# Mutating a minibinder against a Streptomyces DUF6924 protein

The target was a DUF6924 domain-containing protein from Streptomyces.

Target sequence: MEYDALIVRTDFGDEGAWEAVLRELHPEFRVLDRDGASTEEAWTAYRDDEDLSVVFLADRHTMTSPDRALLALNLGWEDTSTLDPTYYQDLVDHPEPRELRVMPGAVHSVHVNLQLANMDFAEFADEAATSPGGVVHPL

Starting binder sequence: MVGFNPEELEKIAEVRDELRKKFKDFANKFEGSKDGEIQELLRLAYLDFKRQVREFVAEVMEERKRRQ

Backbone model:
């Protein structure tokens, strides 16, 4: 439900890799199959869902990388580059990213903290920027 | 913070829902406005809603520690 991470599987070429992802996930998730869907297609499909803050793509990179990092899409992302800096200086200066990579063991934590409004997407992006591989790691 | 047990999740979600409703009720008074000062006020109110959720989560975590 609200606390089940939504995972969109877009690559079906390696079932063994997918099974490895499933073994690392916290058990509270649900999966939708969208073979071949692009990042933009997935983002557009879910960005208007008022009940979701984030969706996670299990894509080709997920299946082929050693860290198996899923692509987290920021469904609340907005282009802030045209905002008046008089009122929005922080957003213009430090724009929130549209996406970031999250290891399977961290997916649930990212999902829940965003859904609860306890953390911002930018905070996880900052964690990833200072972590090995530029991805969010489990605790 | 990364993990919450089901009881903690329910407590936090109830508070989040109450606070979010207060923010949305406030924001609806300005529906459709493009005024920059009103937009900044709405942004600050949204940030305040999130700050209050974080404060409550911190209280839940402190209670968890006292039970340990």

All structures and changes in binding described here were computed predictions, and none was checked by experiment.

## V2K

V2, in the binder's N-terminal loop, only grazed target residues S109, N113 and L139. With lysine in its place, predicted binding was much weaker, and the starting design remained the running best. The mutant could not be placed reliably on the target, so the cause was uncertain, though a long, charged side chain may have suited this uncharged patch poorly.

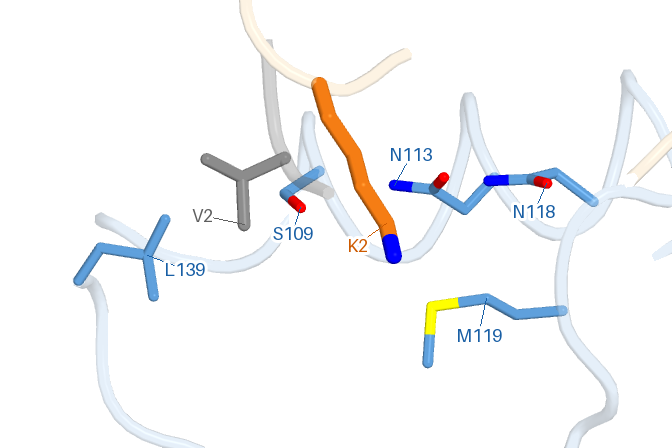
V2K overlaid on the earlier pose, with the old side chain gray, the new one orange, and target residues including S109, N113 and L139 blue. Here and below, any dashes link polar atoms that lie close in one sampled model; the text counts only contacts that most of the models share.

## R16K/R54K

Two binder arginines became lysines. R16, on helix 1, formed a salt bridge with target E2, hydrogen-bonded to the Q115 backbone and lay against L116. R54, on helix 2, paired with target D120 and E123, rested on N118 and hydrogen-bonded to its backbone.

Predicted affinity decreased sharply, and neither mutation was kept. No dependable bound arrangement emerged. Lysine preserves charge, so arginine's reach or its broad hydrogen-bonding group probably mattered at one or both sites.

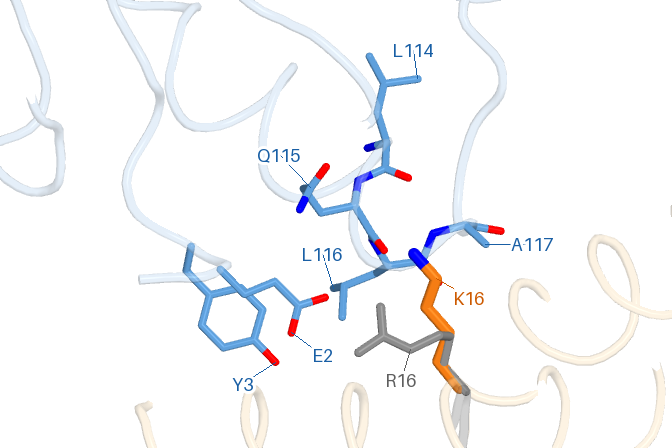
R16K superimposed on the earlier pose, near target E2, Q115 and L116.

## L9P

Proline replaced binder L9, a helix 1 residue that leaned on target Y3. The mutation was predicted to be very harmful and was dropped. The model of the complex was unreliable, but proline lacks the backbone NH that a helix uses for hydrogen bonding and may have distorted helix 1.

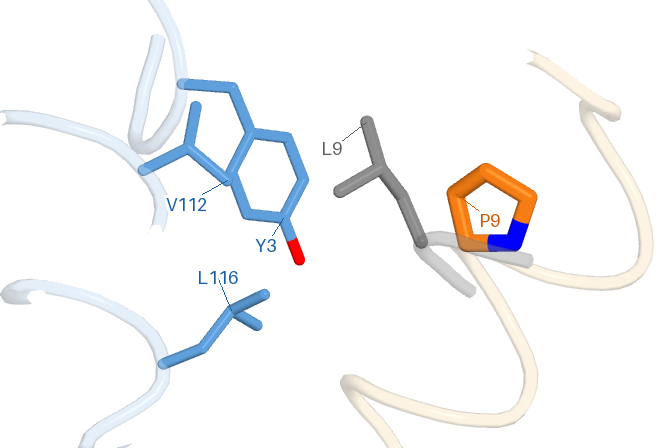
L9P set onto the earlier pose, beside target Y3, V112 and L116.

## A13Y

Binder A13, on helix 1, lay just within reach of target Y3 and L116 and was changed to tyrosine. Predicted binding was far weaker, so alanine stayed. The new contacts could not be trusted, although a plausible explanation was too little room for an aromatic ring.

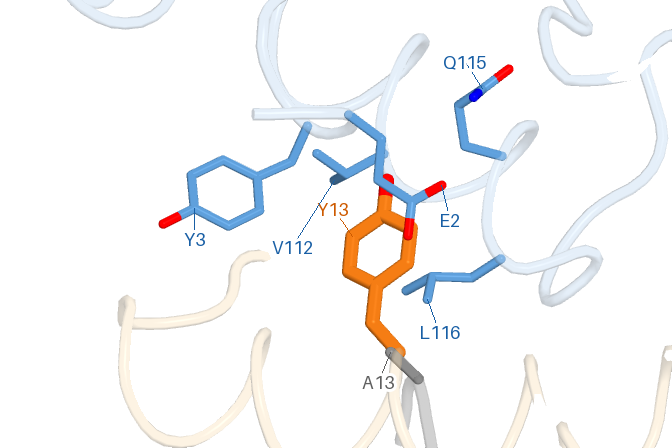
A13Y with target residues including Y3, Q115 and L116.

## G3N

G3, in the binder's N-terminal loop, had no consistent contact with the target. Changing it to asparagine was predicted to be helpful, and this mutant became the running best. N3 hydrogen-bonded to target S109 and nestled against L139. A side chain here probably gave the loop an extra foothold, and losing glycine may also have reduced its flexibility.

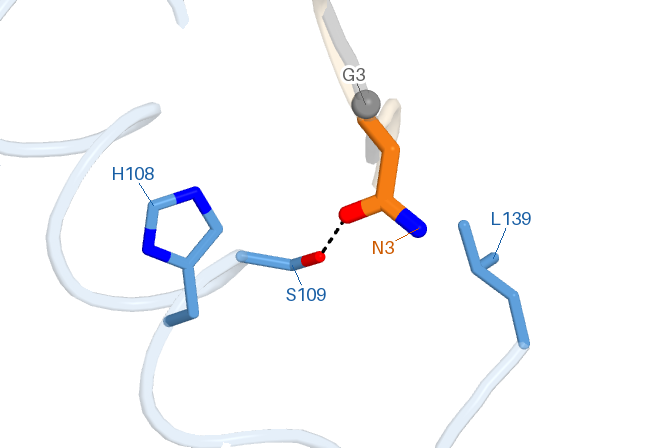
G3N beside target H108, S109 and L139.

## R54D

Aspartate replaced binder R54, the partner of target N118, D120 and E123. Predicted affinity fell far below that of the running best, which stayed unchanged. No credible pose was obtained. The mutation probably both removed the salt bridges and presented a negative charge to an acidic patch.

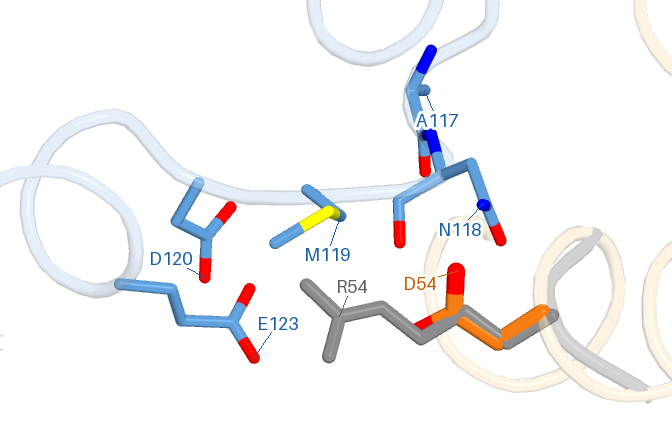
R54D overlaid on the earlier pose, near target N118, D120 and E123.

## N3E

Binder N3, which touched target S109 and L139, was changed to glutamate. This was predicted to be harmless but no improvement, and N3 was retained. E3 still met L139 but lacked the hydrogen bond to S109, while binder F4 lost contact with target V112. That hydrogen bond therefore seemed dispensable, and the benefit over glycine more likely came from covering L139 or restraining the loop.

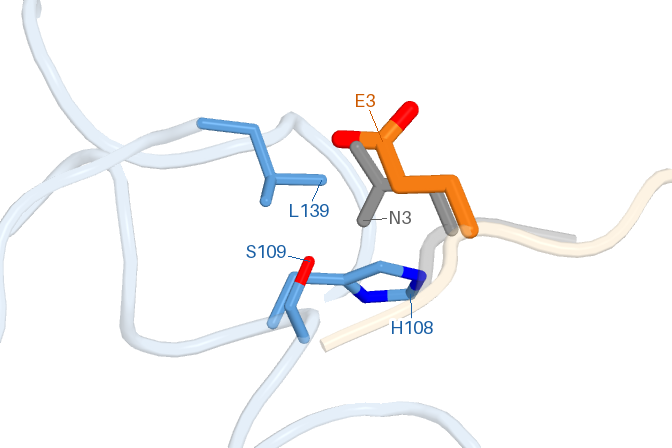
N3E with target H108, S109 and L139.

## A13M

Methionine was substituted for binder A13, at the fringe of target Y3 and L116. Predicted binding was weaker, and the mutation was discarded. M13 lay against Y3, while binder R16 gained a hydrogen bond to Y3 and binder K50 reached target A117. Binder D17 also came close to the like-charged target E2. Together with A13Y, this suggested that bulk at position 13 was unfavorable even when it added contacts.

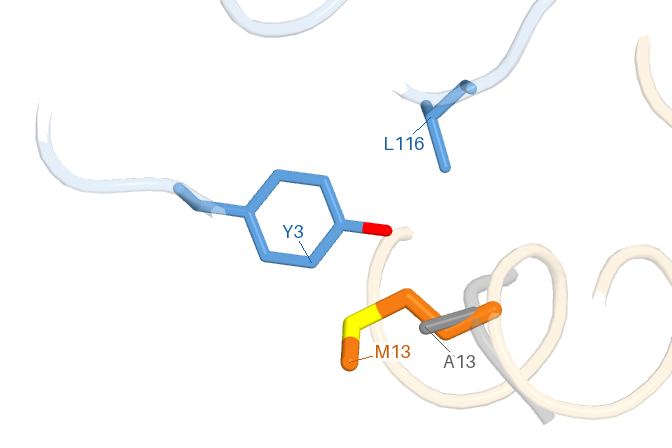
A13M next to target Y3 and L116.

## F49S

Binder F49, on helix 2, rested against target A117. When it became serine, predicted affinity decreased, so phenylalanine was kept. S49 made no lasting contact with the target. A small polar side chain presumably could not replace the ring's hydrophobic contact with the alanine.

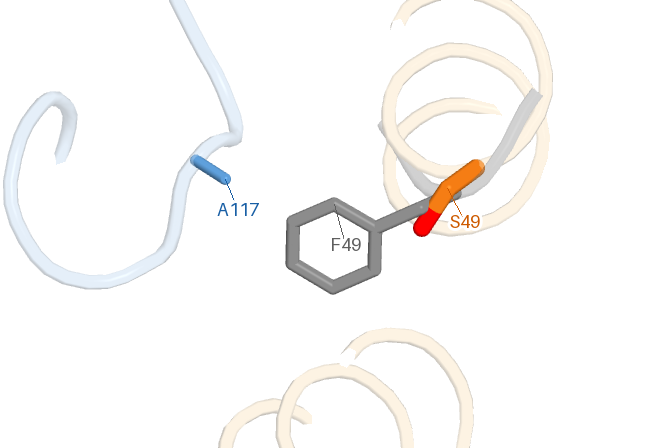
F49S opposite target A117.

## R16N

Asparagine replaced binder R16, which engaged target E2, Q115 and L116. Predicted binding was essentially unchanged, and the running best kept arginine. N16 touched L116 and hydrogen-bonded to its backbone. Meanwhile, binder R20 picked up a hydrogen bond to the target Q115 backbone, and binder K50 met target A117. These contacts may have offset the loss of the salt bridge to E2.

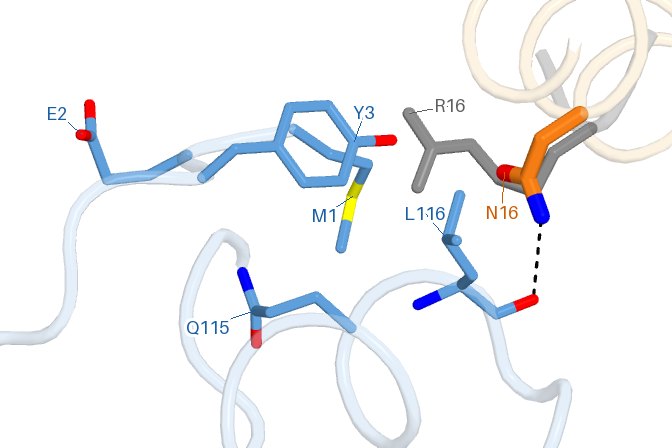
R16N with target residues including E2, Q115 and L116.

## R16E

The same binder arginine, paired with target E2, was next changed to glutamate. A large decrease in predicted affinity followed, and R16 stayed. The mutant had no well-defined position on the target. Because neutral asparagine had been tolerated, repulsion from E2 was a likelier cause than simple loss of the positive charge.

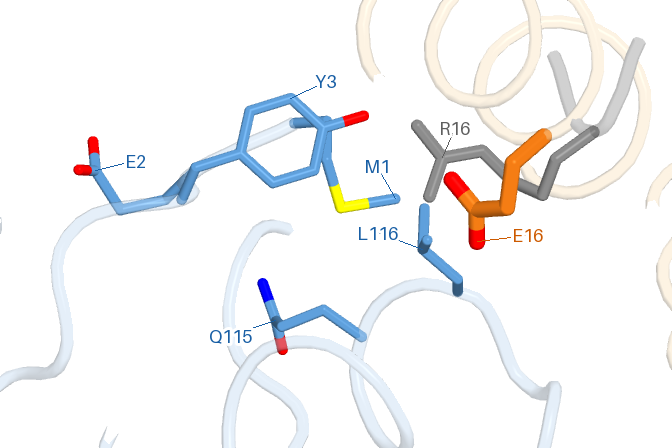
R16E near target E2, Y3, Q115 and L116.

## N3V/R54S

This mutant put valine at binder N3, beside target S109 and L139, and serine at binder R54, beside target N118, D120 and E123. The pair was predicted to be strongly harmful and was not carried forward. It yielded no trustworthy complex. Serine could not have supplied arginine's salt bridges, which may explain the result, but valine's share remained unknown.

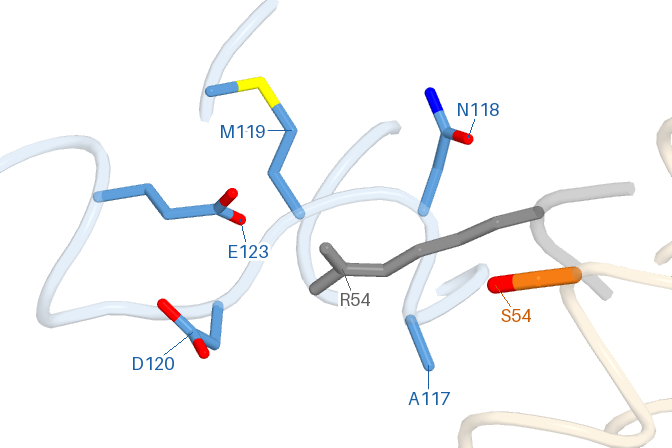
R54S with target residues including N118, D120 and E123.

## Q39D

Binder Q39, on helix 2, only brushed target Y88. Aspartate there left predicted affinity about level, and the running best was unchanged. D39 was similarly marginal to Y88, while elsewhere binder L9 gained contact with target L116. Position 39 seemed too peripheral for this change to matter.

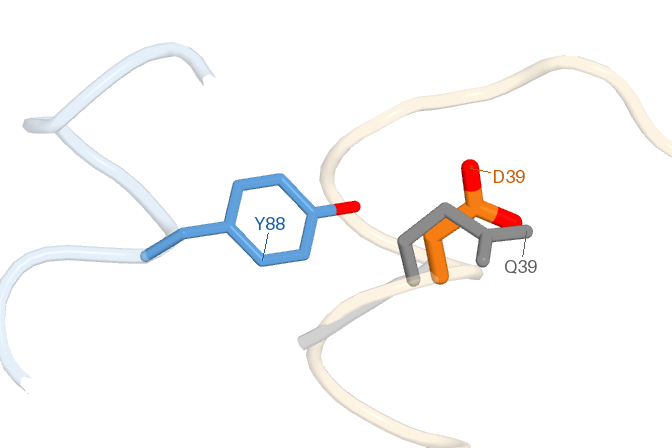
Q39D alongside target Y88.

## R54L

Leucine took the place of binder R54, opposite target N118, D120 and E123. Predicted binding became much weaker, so arginine remained. The binding mode was uncertain. Since leucine introduced no negative charge, repulsion alone could not explain the results at this position. The site appeared to depend on arginine's own salt bridges and hydrogen bonding.

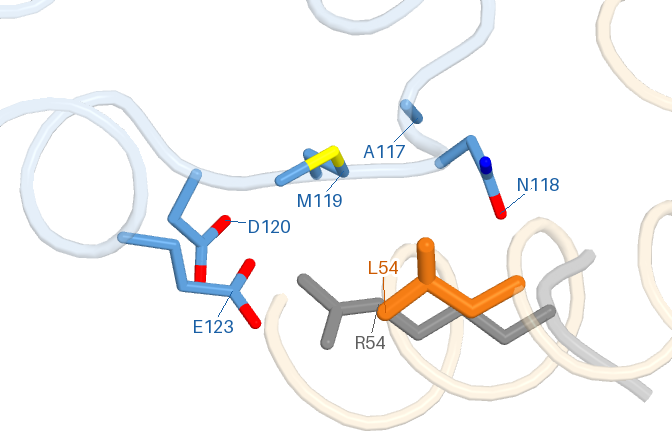
R54L placed on the earlier pose, near target N118, D120 and E123.

## E40Y/R43Y

Two residues a turn apart on binder helix 2 became tyrosines. In the running best, E40 only skimmed target Y87 and Y88, and R43 lay against Y88. Predicted affinity increased, and both mutations joined G3N in the new running best.

Y40 packed against target Y87 and Y88, with a backbone hydrogen bond to Y88, and Y43 covered Y88 and L91. Aromatic rings probably matched this largely hydrophobic surface better than charged side chains had, although the gain could not be assigned to either mutation alone.

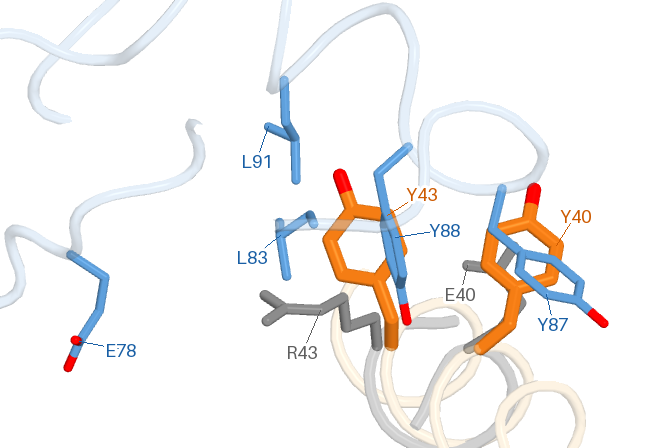
E40Y/R43Y with target residues including Y87, Y88 and L91.

## Y43E

Binder Y43, lying across target Y88 and L91, was changed to glutamate. The mutation was predicted to be harmful, and tyrosine was kept. E43 still touched Y88 but no longer L91, and binder M1 lost contact with target P138. This supported a preference for a ring over an acid at position 43, without showing how the earlier gain was divided between the tyrosines.

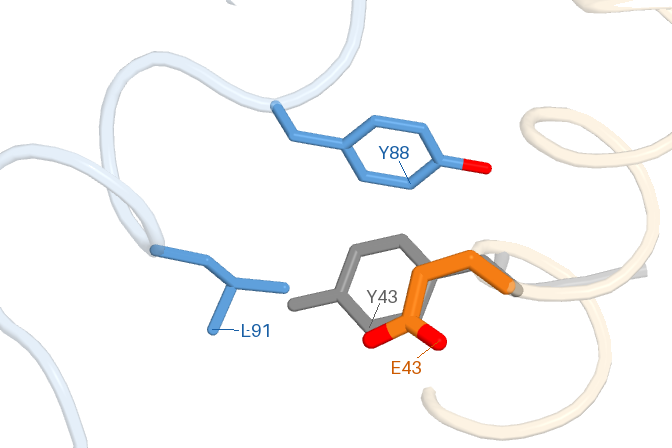
Y43E beside target Y88 and L91.

## I12V

Binder I12, on helix 1, sat against target L116 and was shortened by one carbon to valine. Predicted binding was stronger, and I12V was added to the running best.

V12 kept the L116 contact. Binder A13 now packed against target Y3, and binder R16 hydrogen-bonded to it. However, binder D17 approached the like-charged target E2, binder M1 left target V136 and P138, and binder E37 left target Y87. The smaller side chain may have let helix 1 settle differently, but these mixed changes did not clearly explain the gain.

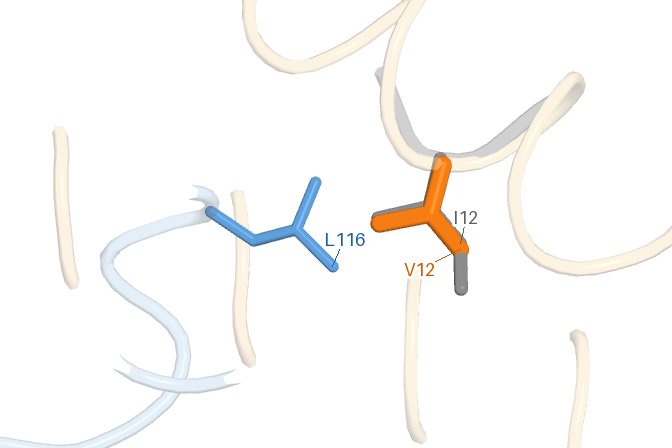
I12V next to target L116.

## V2A/K50E

Alanine replaced binder V2, whose backbone hydrogen-bonded to target N113 in the running best. Glutamate replaced binder K50, a helix 2 residue that touched target A117 and formed a salt bridge with D120. Predicted affinity dropped steeply, and neither mutation was adopted. No reliable complex was available to interpret. Charge reversal beside D120 was a reasonable suspect, but neither mutation was tested alone.

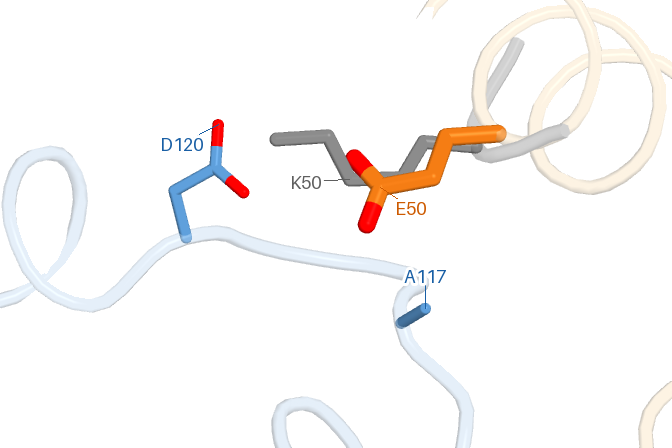
K50E superimposed on the earlier pose, with target A117 and D120.

## The final design: G3N/I12V/E40Y/R43Y

The best design overall carried G3N/I12V/E40Y/R43Y. Its predicted binding was much stronger than that of the starting design, and its interface was modelled with confidence.

Final binder sequence: MVNFNPEELEKVAEVRDELRKKFKDFANKFEGSKDGEIQYLLYLAYLDFKRQVREFVAEVMEERKRRQ

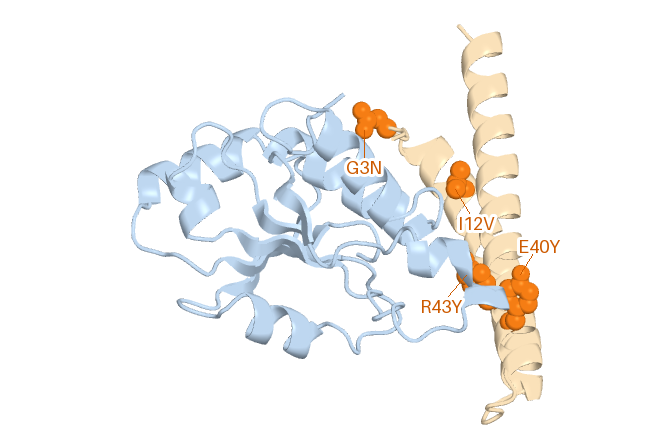
The whole final complex, with the target pale blue, the binder pale orange and the G3N/I12V/E40Y/R43Y side chains as orange spheres.

## What this target wants from a binder

On binder helix 2, the predictions favored positive charge facing target D120 and E123. R54 was the clearest requirement, since every mutant that replaced it had much weaker predicted binding. K50 also paired with D120, though the evidence for its importance came only from a double mutant. The same helix did best with aromatic side chains on hydrophobic surfaces: F49 against target A117, and the Y40 and Y43 pair over target Y87, Y88 and L91.

On binder helix 1, the predictions favored a close nonpolar fit around target Y3 and L116, with leucine at position 9, valine at 12 and alanine at 13. Position 16 accepted arginine or asparagine, both of which hydrogen-bonded to the target backbone. In the binder's N-terminal loop, position 3 did well with a side chain reaching target L139, whether asparagine or glutamate, while F4, never varied, covered target V112 and L116.

The changes to avoid, according to the predictions, were acidic residues at binder positions 16, 43 and 54, and possibly 50, along with leucine at 54, serine at 49, bulky side chains at 13, proline at 9 and lysine at 2.